The target is a MarR family transcriptional regulator from Siphonobacter, possibly a single domain of the protein: MKKLTEDIIVTNLESQLGNSVAISFNMVNMLMVRLLDREYIRRGFTFQFDQVPVLAIVHLAGDSLLSQQDIATLIKRDKSSVRRSLQVLERDGYVQTLADTADKRKKLIRLTDKGKLVVEMAFSTASRFDDFLAKELSTDELDQLNQTLKKMHALYERQLAD

The starting design is an 84-residue minibinder: GTVRRLFQRAVRLTQELIALIDNGDATPKKLRKLLKRVKELMEEAQDEIDKLKAEGGDEDDIEDAQTAYDFGAILRRHIRRLLQ

Predicted complex (target, then binder):
């Protein structure tokens, strides 16, 4: 009886995956996030996948120091969410806050040596998932998926700006 | 087995470098000693990758050994940067 009920639930869920882009995207994303977070734990990292964009943008800025607002703008997240991520990352020694010499009230963010190391390992970990997908999906399937995601990203950005 | 030990060594070496940085104890002597162990890890990981591919080994084992090698390469570069 319980097994049959679970089979009905799985069948209904699979029906949604076949019929809704929004539901399918969210379900796939939640699984990817869970797998990456599990891999980060296995590697001894104290950050989660949703903090990787903050680390990544600070890393990509190189010698250019970014404020909290700059980071929020670049990664398309609200400032309070970015502030909470930075507080955790600073507590754990991945970033540090510097006073702006021109405006001491303005805080600039830089990676520590620990932060530089772990952001590269996070990239390597994410690249492993891309390699896994490439074994199971054709080049054409992956290219088409990436092109479709790029279009969706642009459409959603325009809607948020309006 | 062998792949699990390689993966665990890569994690341990990463944690050792982090601890040296966090404690302000990343001396050239300690960094060069750690670098030697990282190079040994990378050689062993590459040998295991080659062996598994030749034998048609488990794909998950190949990926774990590749992860150990890739972490070794990242560690090697950062240790060399700290030695400069």

The site is a mostly helical surface where the target's Leu117 and Met121 lie among charged residues, including Arg42, Arg43, Asp113, Lys114, Glu120 and Arg128. The binder meets it with helix 1, from Phe7 to Asp22, and helix 3, from Glu63 to Leu82. All structures and outcomes here are computed predictions, and none has been measured. Each candidate adds mutations to the baseline, the best binder so far.

## Positions 63, 71 and 77

What happens if helix 3 takes glutamate 63 to aspartate, phenylalanine 71 to valine and arginine 77 to glutamate? The candidate ranks about the same, and the baseline stays.

Asp63 keeps the salt bridge to target Arg128, hydrogen bonds to its backbone and also pairs with Lys135. Val71 still touches target Met121 but loses Arg43. Reversing the charge at 77 removes a salt bridge to target Glu120, which the binder's His78 also releases. Gains and losses may cancel.

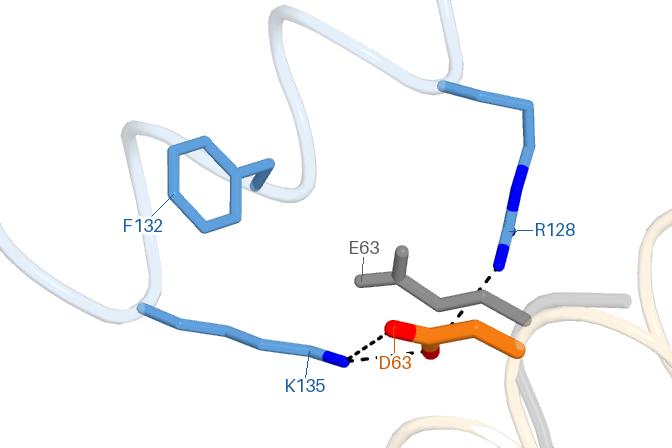
Glutamate 63 to aspartate is shown with the old side chain gray, the new one orange, and target Arg128, Phe132 and Lys135 blue. Dashes in these pictures mark polar contacts in a single prediction; the discussion ignores those that don't recur across predictions.

## Positions 59, 74 and 77

How does helix 3 respond to glutamate 59 to tyrosine, isoleucine 74 to aspartate and arginine 77 to lysine? This combination ranks far worse, with no reliable binding pose.

In the baseline, Glu59 only grazes target Lys135, while Ile74 rests on target Glu120 and Met121. Aspartate would replace that hydrocarbon contact with a negative charge beside another acid. It is a likelier culprit than Lys77, which keeps its positive charge, though neither is tested alone.

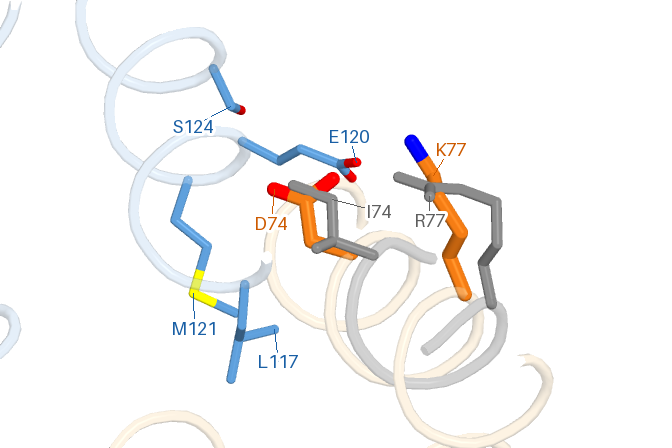
Isoleucine 74 to aspartate and arginine 77 to lysine are overlaid on the baseline pose near target Leu117, Glu120, Met121 and Ser124.

## Positions 15 and 74

What about glutamine 15 to leucine in helix 1, with isoleucine 74 to leucine? The pair is expected to reduce affinity sharply, and the binder cannot be placed with confidence.

Gln15 barely reaches the target's loop at Gly44, whereas Ile74 lies against Met121. Leucine matches isoleucine in size but branches farther from the backbone, so shape may matter here as well as hydrophobicity.

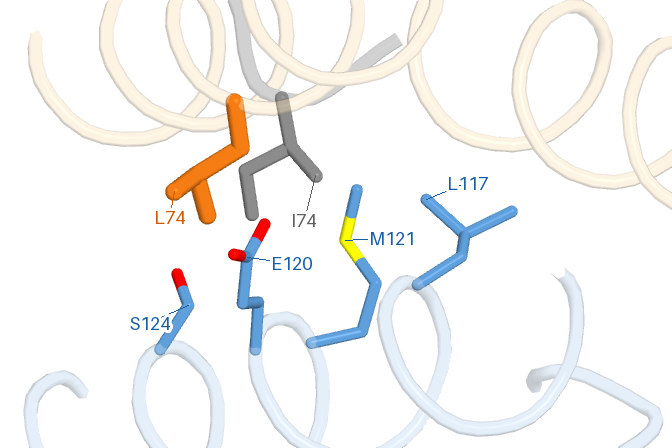
Isoleucine 74 to leucine appears beside target Leu117, Glu120, Met121 and Ser124.

## Positions 74 and 78

And if isoleucine 74 to leucine comes with histidine 78 to tryptophan, one helical turn away? Again the candidate ranks far worse and has no dependable pose.

The baseline's His78 sits against target Lys116, Leu117 and Glu120, hydrogen bonding to the glutamate. Tryptophan could crowd this space, but Leu74 is present too, so the ring's own effect is unknown.

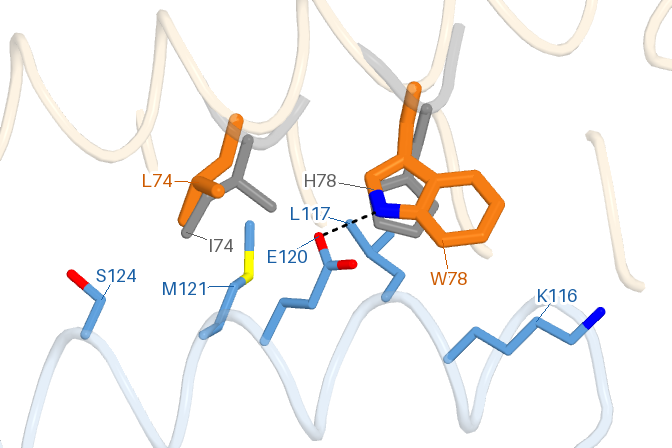
Histidine 78 to tryptophan and isoleucine 74 to leucine are drawn with target Lys116, Leu117, Glu120 and Met121.

## Positions 22 and 59

What follows from removing two acids, through aspartate 22 to leucine and glutamate 59 to glutamine? Predicted affinity falls steeply, and the placement becomes uncertain.

Asp22, in helix 1, lies against target Lys114 and forms a salt bridge that leucine cannot make. Since Glu59 hardly meets the target, losing that bridge is the more direct explanation, although both mutations remove negative charge facing a largely basic site.

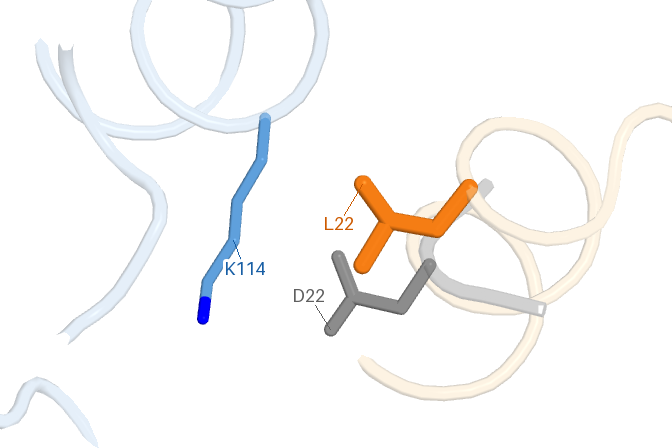
Aspartate 22 to leucine is shown next to target Lys114.

## Positions 63 and 74

Does glutamate 63 to asparagine make a difference alongside isoleucine 74 to leucine? This candidate also ranks far worse.

Neutral Asn63 gives up the salt bridge to target Arg128. Leu74 still meets target Glu120 and Met121, but the binder's Ile18 slips off target Leu117. Leu74 has now accompanied three large drops with different partners, which suggests a preference for isoleucine that the contacts alone do not explain.

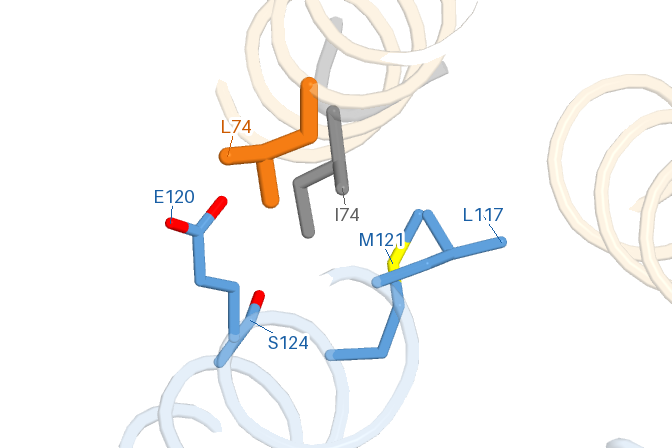
Isoleucine 74 to leucine is viewed against target Leu117, Glu120, Met121 and Ser124.

## Positions 7, 11 and 15

How does helix 1 fare with phenylalanine 7 to methionine, valine 11 to alanine and glutamine 15 to methionine? Together they are expected to reduce affinity.

Phe7 covers target Arg42 and Arg43, and Val11 also leans on Arg43, whose long stem offers a surface for nonpolar packing. Neither replacement holds a steady contact. Met15 settles against target Gly44, apparently without making up the difference.

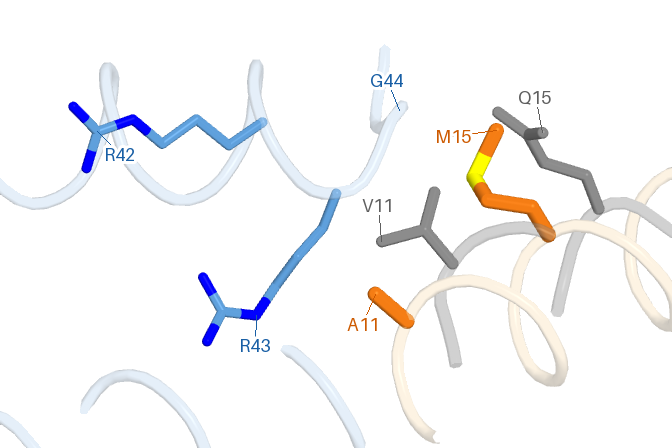
Glutamine 15 to methionine and valine 11 to alanine face target Arg42, Arg43 and Gly44.

## Positions 11 and 64

What if valine 11 to alanine is paired with aspartate 64 to glycine? The result ranks worse than the baseline.

Ala11 again falls short of target Arg43, so this position probably needs more than a methyl group. Gly64 loses only a faint contact with target Arg128, but neighboring Glu63 loses its salt bridge there too. Glycine may also loosen helix 3.

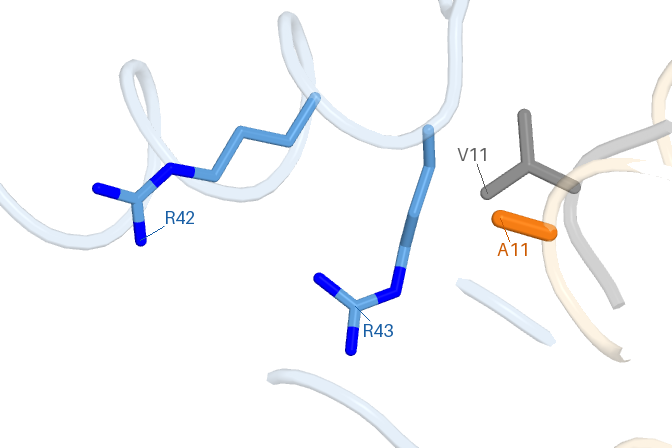
Valine 11 to alanine is drawn near target Arg42 and Arg43.

## Positions 64 and 67

What do aspartate 64 to lysine and threonine 67 to lysine do to helix 3? They are expected to reduce affinity.

Thr67 only brushes target Arg43 and Arg128. Lys67 does lie along Arg128, but Lys64 finds no lasting partner, and the binder's Glu63 loses its bridge. Added positive charge among the target's arginines plausibly costs more than the packing returns.

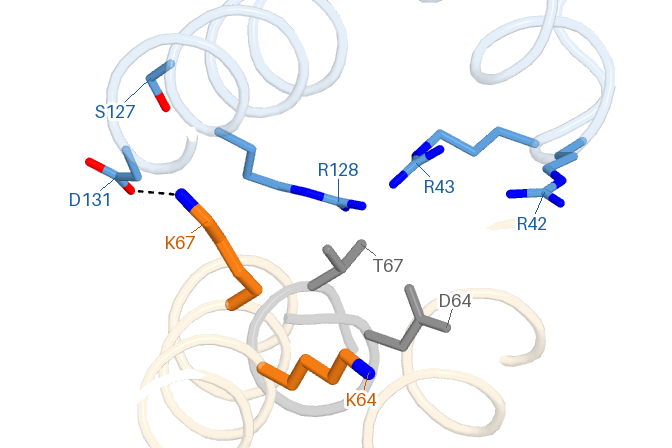
Threonine 67 to lysine and aspartate 64 to lysine are shown with target Arg42, Arg43, Arg128 and Asp131.

## Positions 71 and 78

What comes of replacing two rings, with phenylalanine 71 to leucine and histidine 78 to asparagine? The candidate ranks better and becomes the baseline.

Leu71 keeps target Met121 while leaving Arg43. Asn78 retains the packing on target Leu117 and the hydrogen bond to Glu120, but no longer touches Lys116. Even the bridge from binder Glu63 to target Arg128 disappears. These losses do not explain the gain, though smaller side chains may let the helix seat more comfortably.

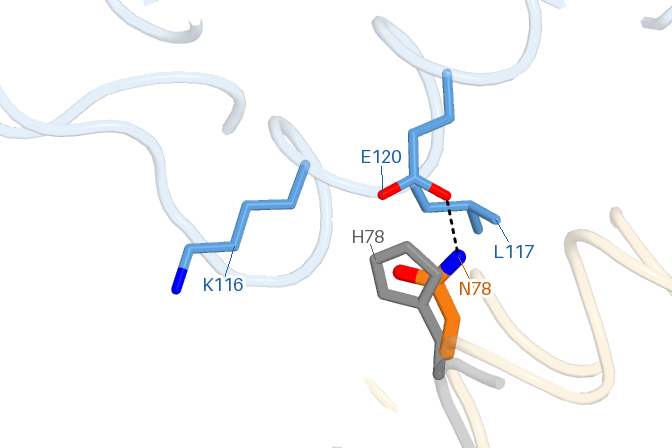
Histidine 78 to asparagine appears beside target Lys116, Leu117 and Glu120.

## Positions 21 and 66

With Leu71 and Asn78 in place, what do isoleucine 21 to methionine and glutamine 66 to glutamate bring? They are expected to enhance affinity, and both carry forward.

In this baseline, Ile21 of helix 1 touches target Lys114, and the longer methionine reaches Asp113 as well. On helix 3, Glu66 turns simple packing against target Arg128 into a salt bridge, although binder Asp60 loses its pairing with target Lys135. Either mutation could account for the improvement.

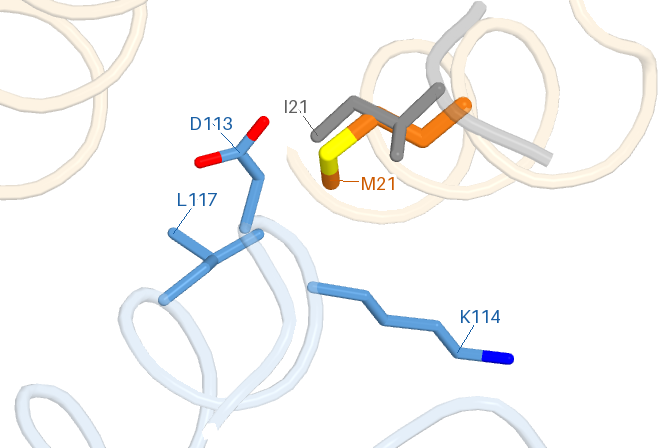
Isoleucine 21 to methionine is shown with target Asp113, Lys114 and Leu117.

## Positions 64 and 82

How do aspartate 64 to glutamate and leucine 82 to arginine compare with the baseline? They rank worse.

Asp64 by now pairs with target Arg42, and glutamate preserves that bridge. At the end of helix 3, Arg82 trades leucine's packing on target Asp113 for a salt bridge. The contacts give no clear reason for the decline, though exposed salt bridges often add little because water competes for both charges.

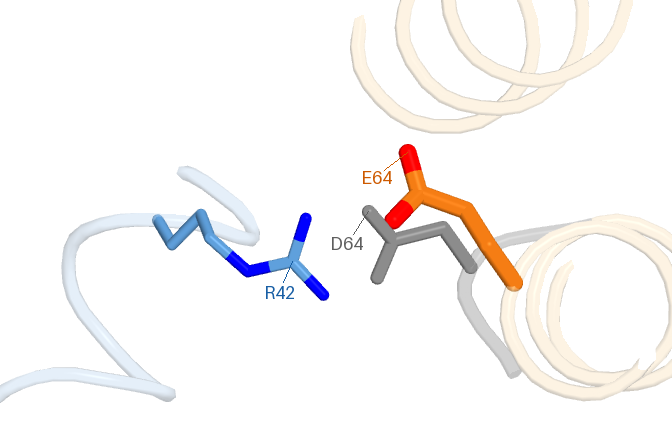
Aspartate 64 to glutamate is drawn opposite target Arg42.

## Positions 7 and 22

What happens when helix 1 takes phenylalanine 7 to aspartate and aspartate 22 to tyrosine? A large reduction in affinity is expected, and no convincing pose emerges.

Asp7 removes the ring that lies on target Arg42, while Tyr22 removes the charge that pairs with target Lys114. Both candidates that replace Asp22 have dropped heavily, pointing to that salt bridge without isolating it.

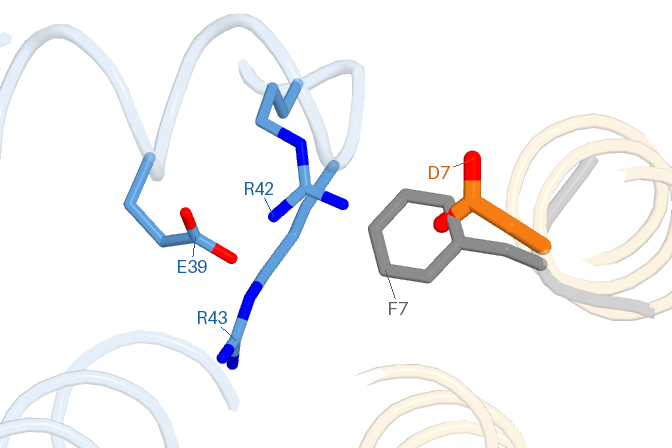
Phenylalanine 7 to aspartate is overlaid on the baseline pose near target Glu39, Arg42 and Arg43.

## Positions 7 and 66

What about phenylalanine 7 to glutamine with glutamate 66 to valine? The ranking is essentially unchanged, so neither is kept.

Gln7 only skims target Arg42. Val66 gives up the bridge to target Arg128, as does binder Asp70, but Thr67 gains a hydrogen bond to that arginine, perhaps compensating. Neither Phe7 nor Glu66 appears indispensable.

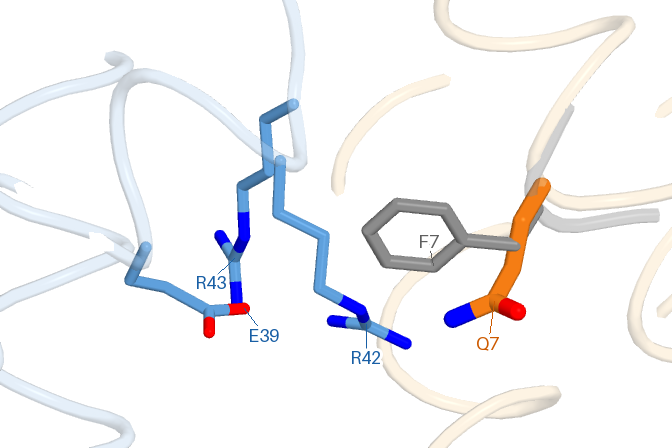
Phenylalanine 7 to glutamine is shown near target Glu39, Arg42 and Arg43.

## Positions 7, 59 and 82

Where do phenylalanine 7 to serine, glutamate 59 to aspartate and leucine 82 to tyrosine leave the binder? It ranks worse.

Ser7 and Asp59 make no sustained target contact, while Tyr82 stays on target Asp113. The binder's Val11, Asp64 and Glu66 lose their holds on target Arg43, Arg42 and Arg128, respectively. That loosening seems to outweigh new links from binder Asp60 to Lys135 and from Thr67 to Arg128.

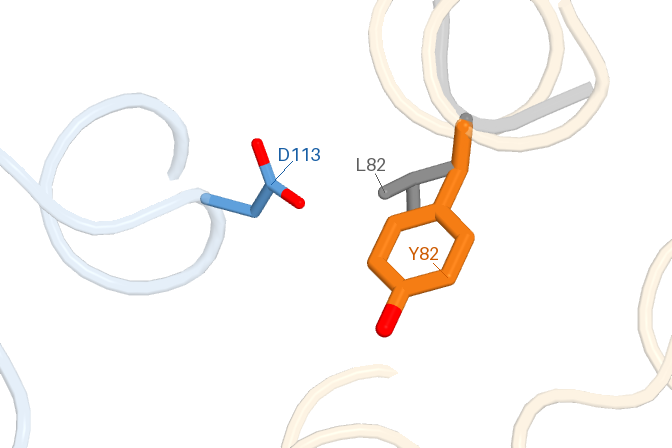
Leucine 82 to tyrosine appears next to target Asp113.

## Positions 64 and 82 again

What is the effect of aspartate 64 to methionine with leucine 82 to isoleucine? Predicted affinity hardly moves, and the baseline stands.

Met64 abandons the bridge to target Arg42, which therefore looks optional. Ile82 rests on target Asp113 as leucine does, and binder Arg81 switches its salt bridge from target Glu120 to Asp113. Together with the arginine and tyrosine results, this suggests that position 82 suits an aliphatic side chain.

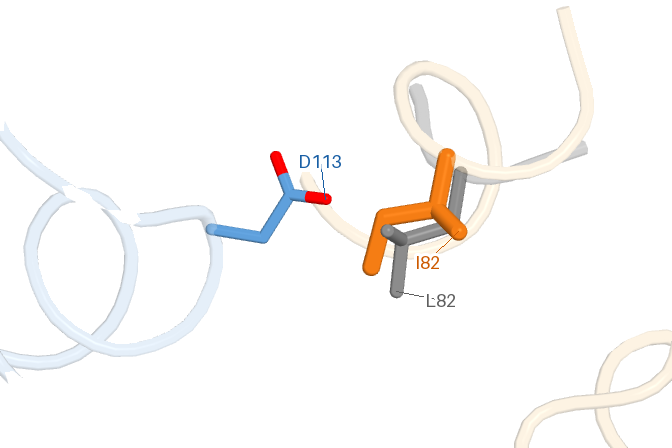
Leucine 82 to isoleucine is drawn beside target Asp113.

## Positions 67, 71 and 75

How does the middle of helix 3 take threonine 67 to isoleucine, leucine 71 to methionine and leucine 75 to valine? The set is expected to enhance affinity, and all three enter the baseline.

Ile67 turns threonine's glancing contacts into packing on target Arg43 and Arg128, without the charge that lysine brings. Met71 spans target Met121 and Arg43, while the smaller Val75 draws back from Met121. In helix 1, Thr14 gains target Phe45, Gln15 hydrogen bonds to the backbone of target Gly44, and Met21 replaces Leu17 on target Leu117. The benefit may come from this joint repacking of both helices.

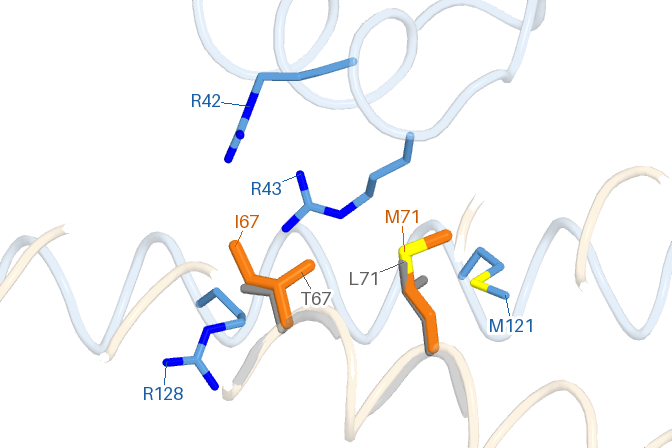
Leucine 71 to methionine and threonine 67 to isoleucine are shown with target Arg42, Arg43, Met121 and Arg128.

## What the predictions favor

The best design carries Met21, Glu66, Ile67, Met71, Val75 and Asn78. It ranks far better than the start, and its interface is predicted with confidence.

Its sequence is: GTVRRLFQRAVRLTQELIALMDNGDATPKKLRKLLKRVKELMEEAQDEIDKLKAEGGDEDDIEDAEIAYDMGAIVRRNIRRLLQ

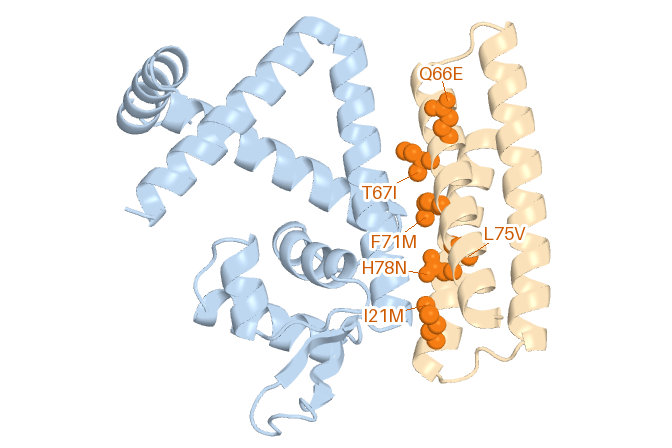
The whole complex shows the target in pale blue and the binder in pale orange, with side chains that differ from the start as orange spheres.

The predictions favor a closely fitted, largely nonpolar center. The binder's Thr14, Met71 and Ile74 cover target Met121, and Ile18 and Met21 cover Leu117. Val11, Ile67 and Met71 lie along target Arg43. Position 74 appears to want isoleucine, position 71 a flexible hydrophobic side chain, and position 78 a compact polar one that can hydrogen bond to target Glu120. Leucine or isoleucine suits position 82.

Around this center, the predictions favor complementary charge. The binder's Asp22 pairs with target Lys114, Glu63, Glu66 and Asp70 with Arg128, Asp64 with Arg42, and Arg77 and Arg81 with Glu120. Several of these bridges can be traded away, but Asp22 looks worth preserving.

They argue against replacing Ile74, even with leucine, shrinking Val11, or putting lysines at 64 and 67 near the target's arginines. Tryptophan at 78 and arginine or tyrosine at 82 also appear only in candidates that rank worse. Since every mutation arrives with at least one other, each of these preferences remains an inference.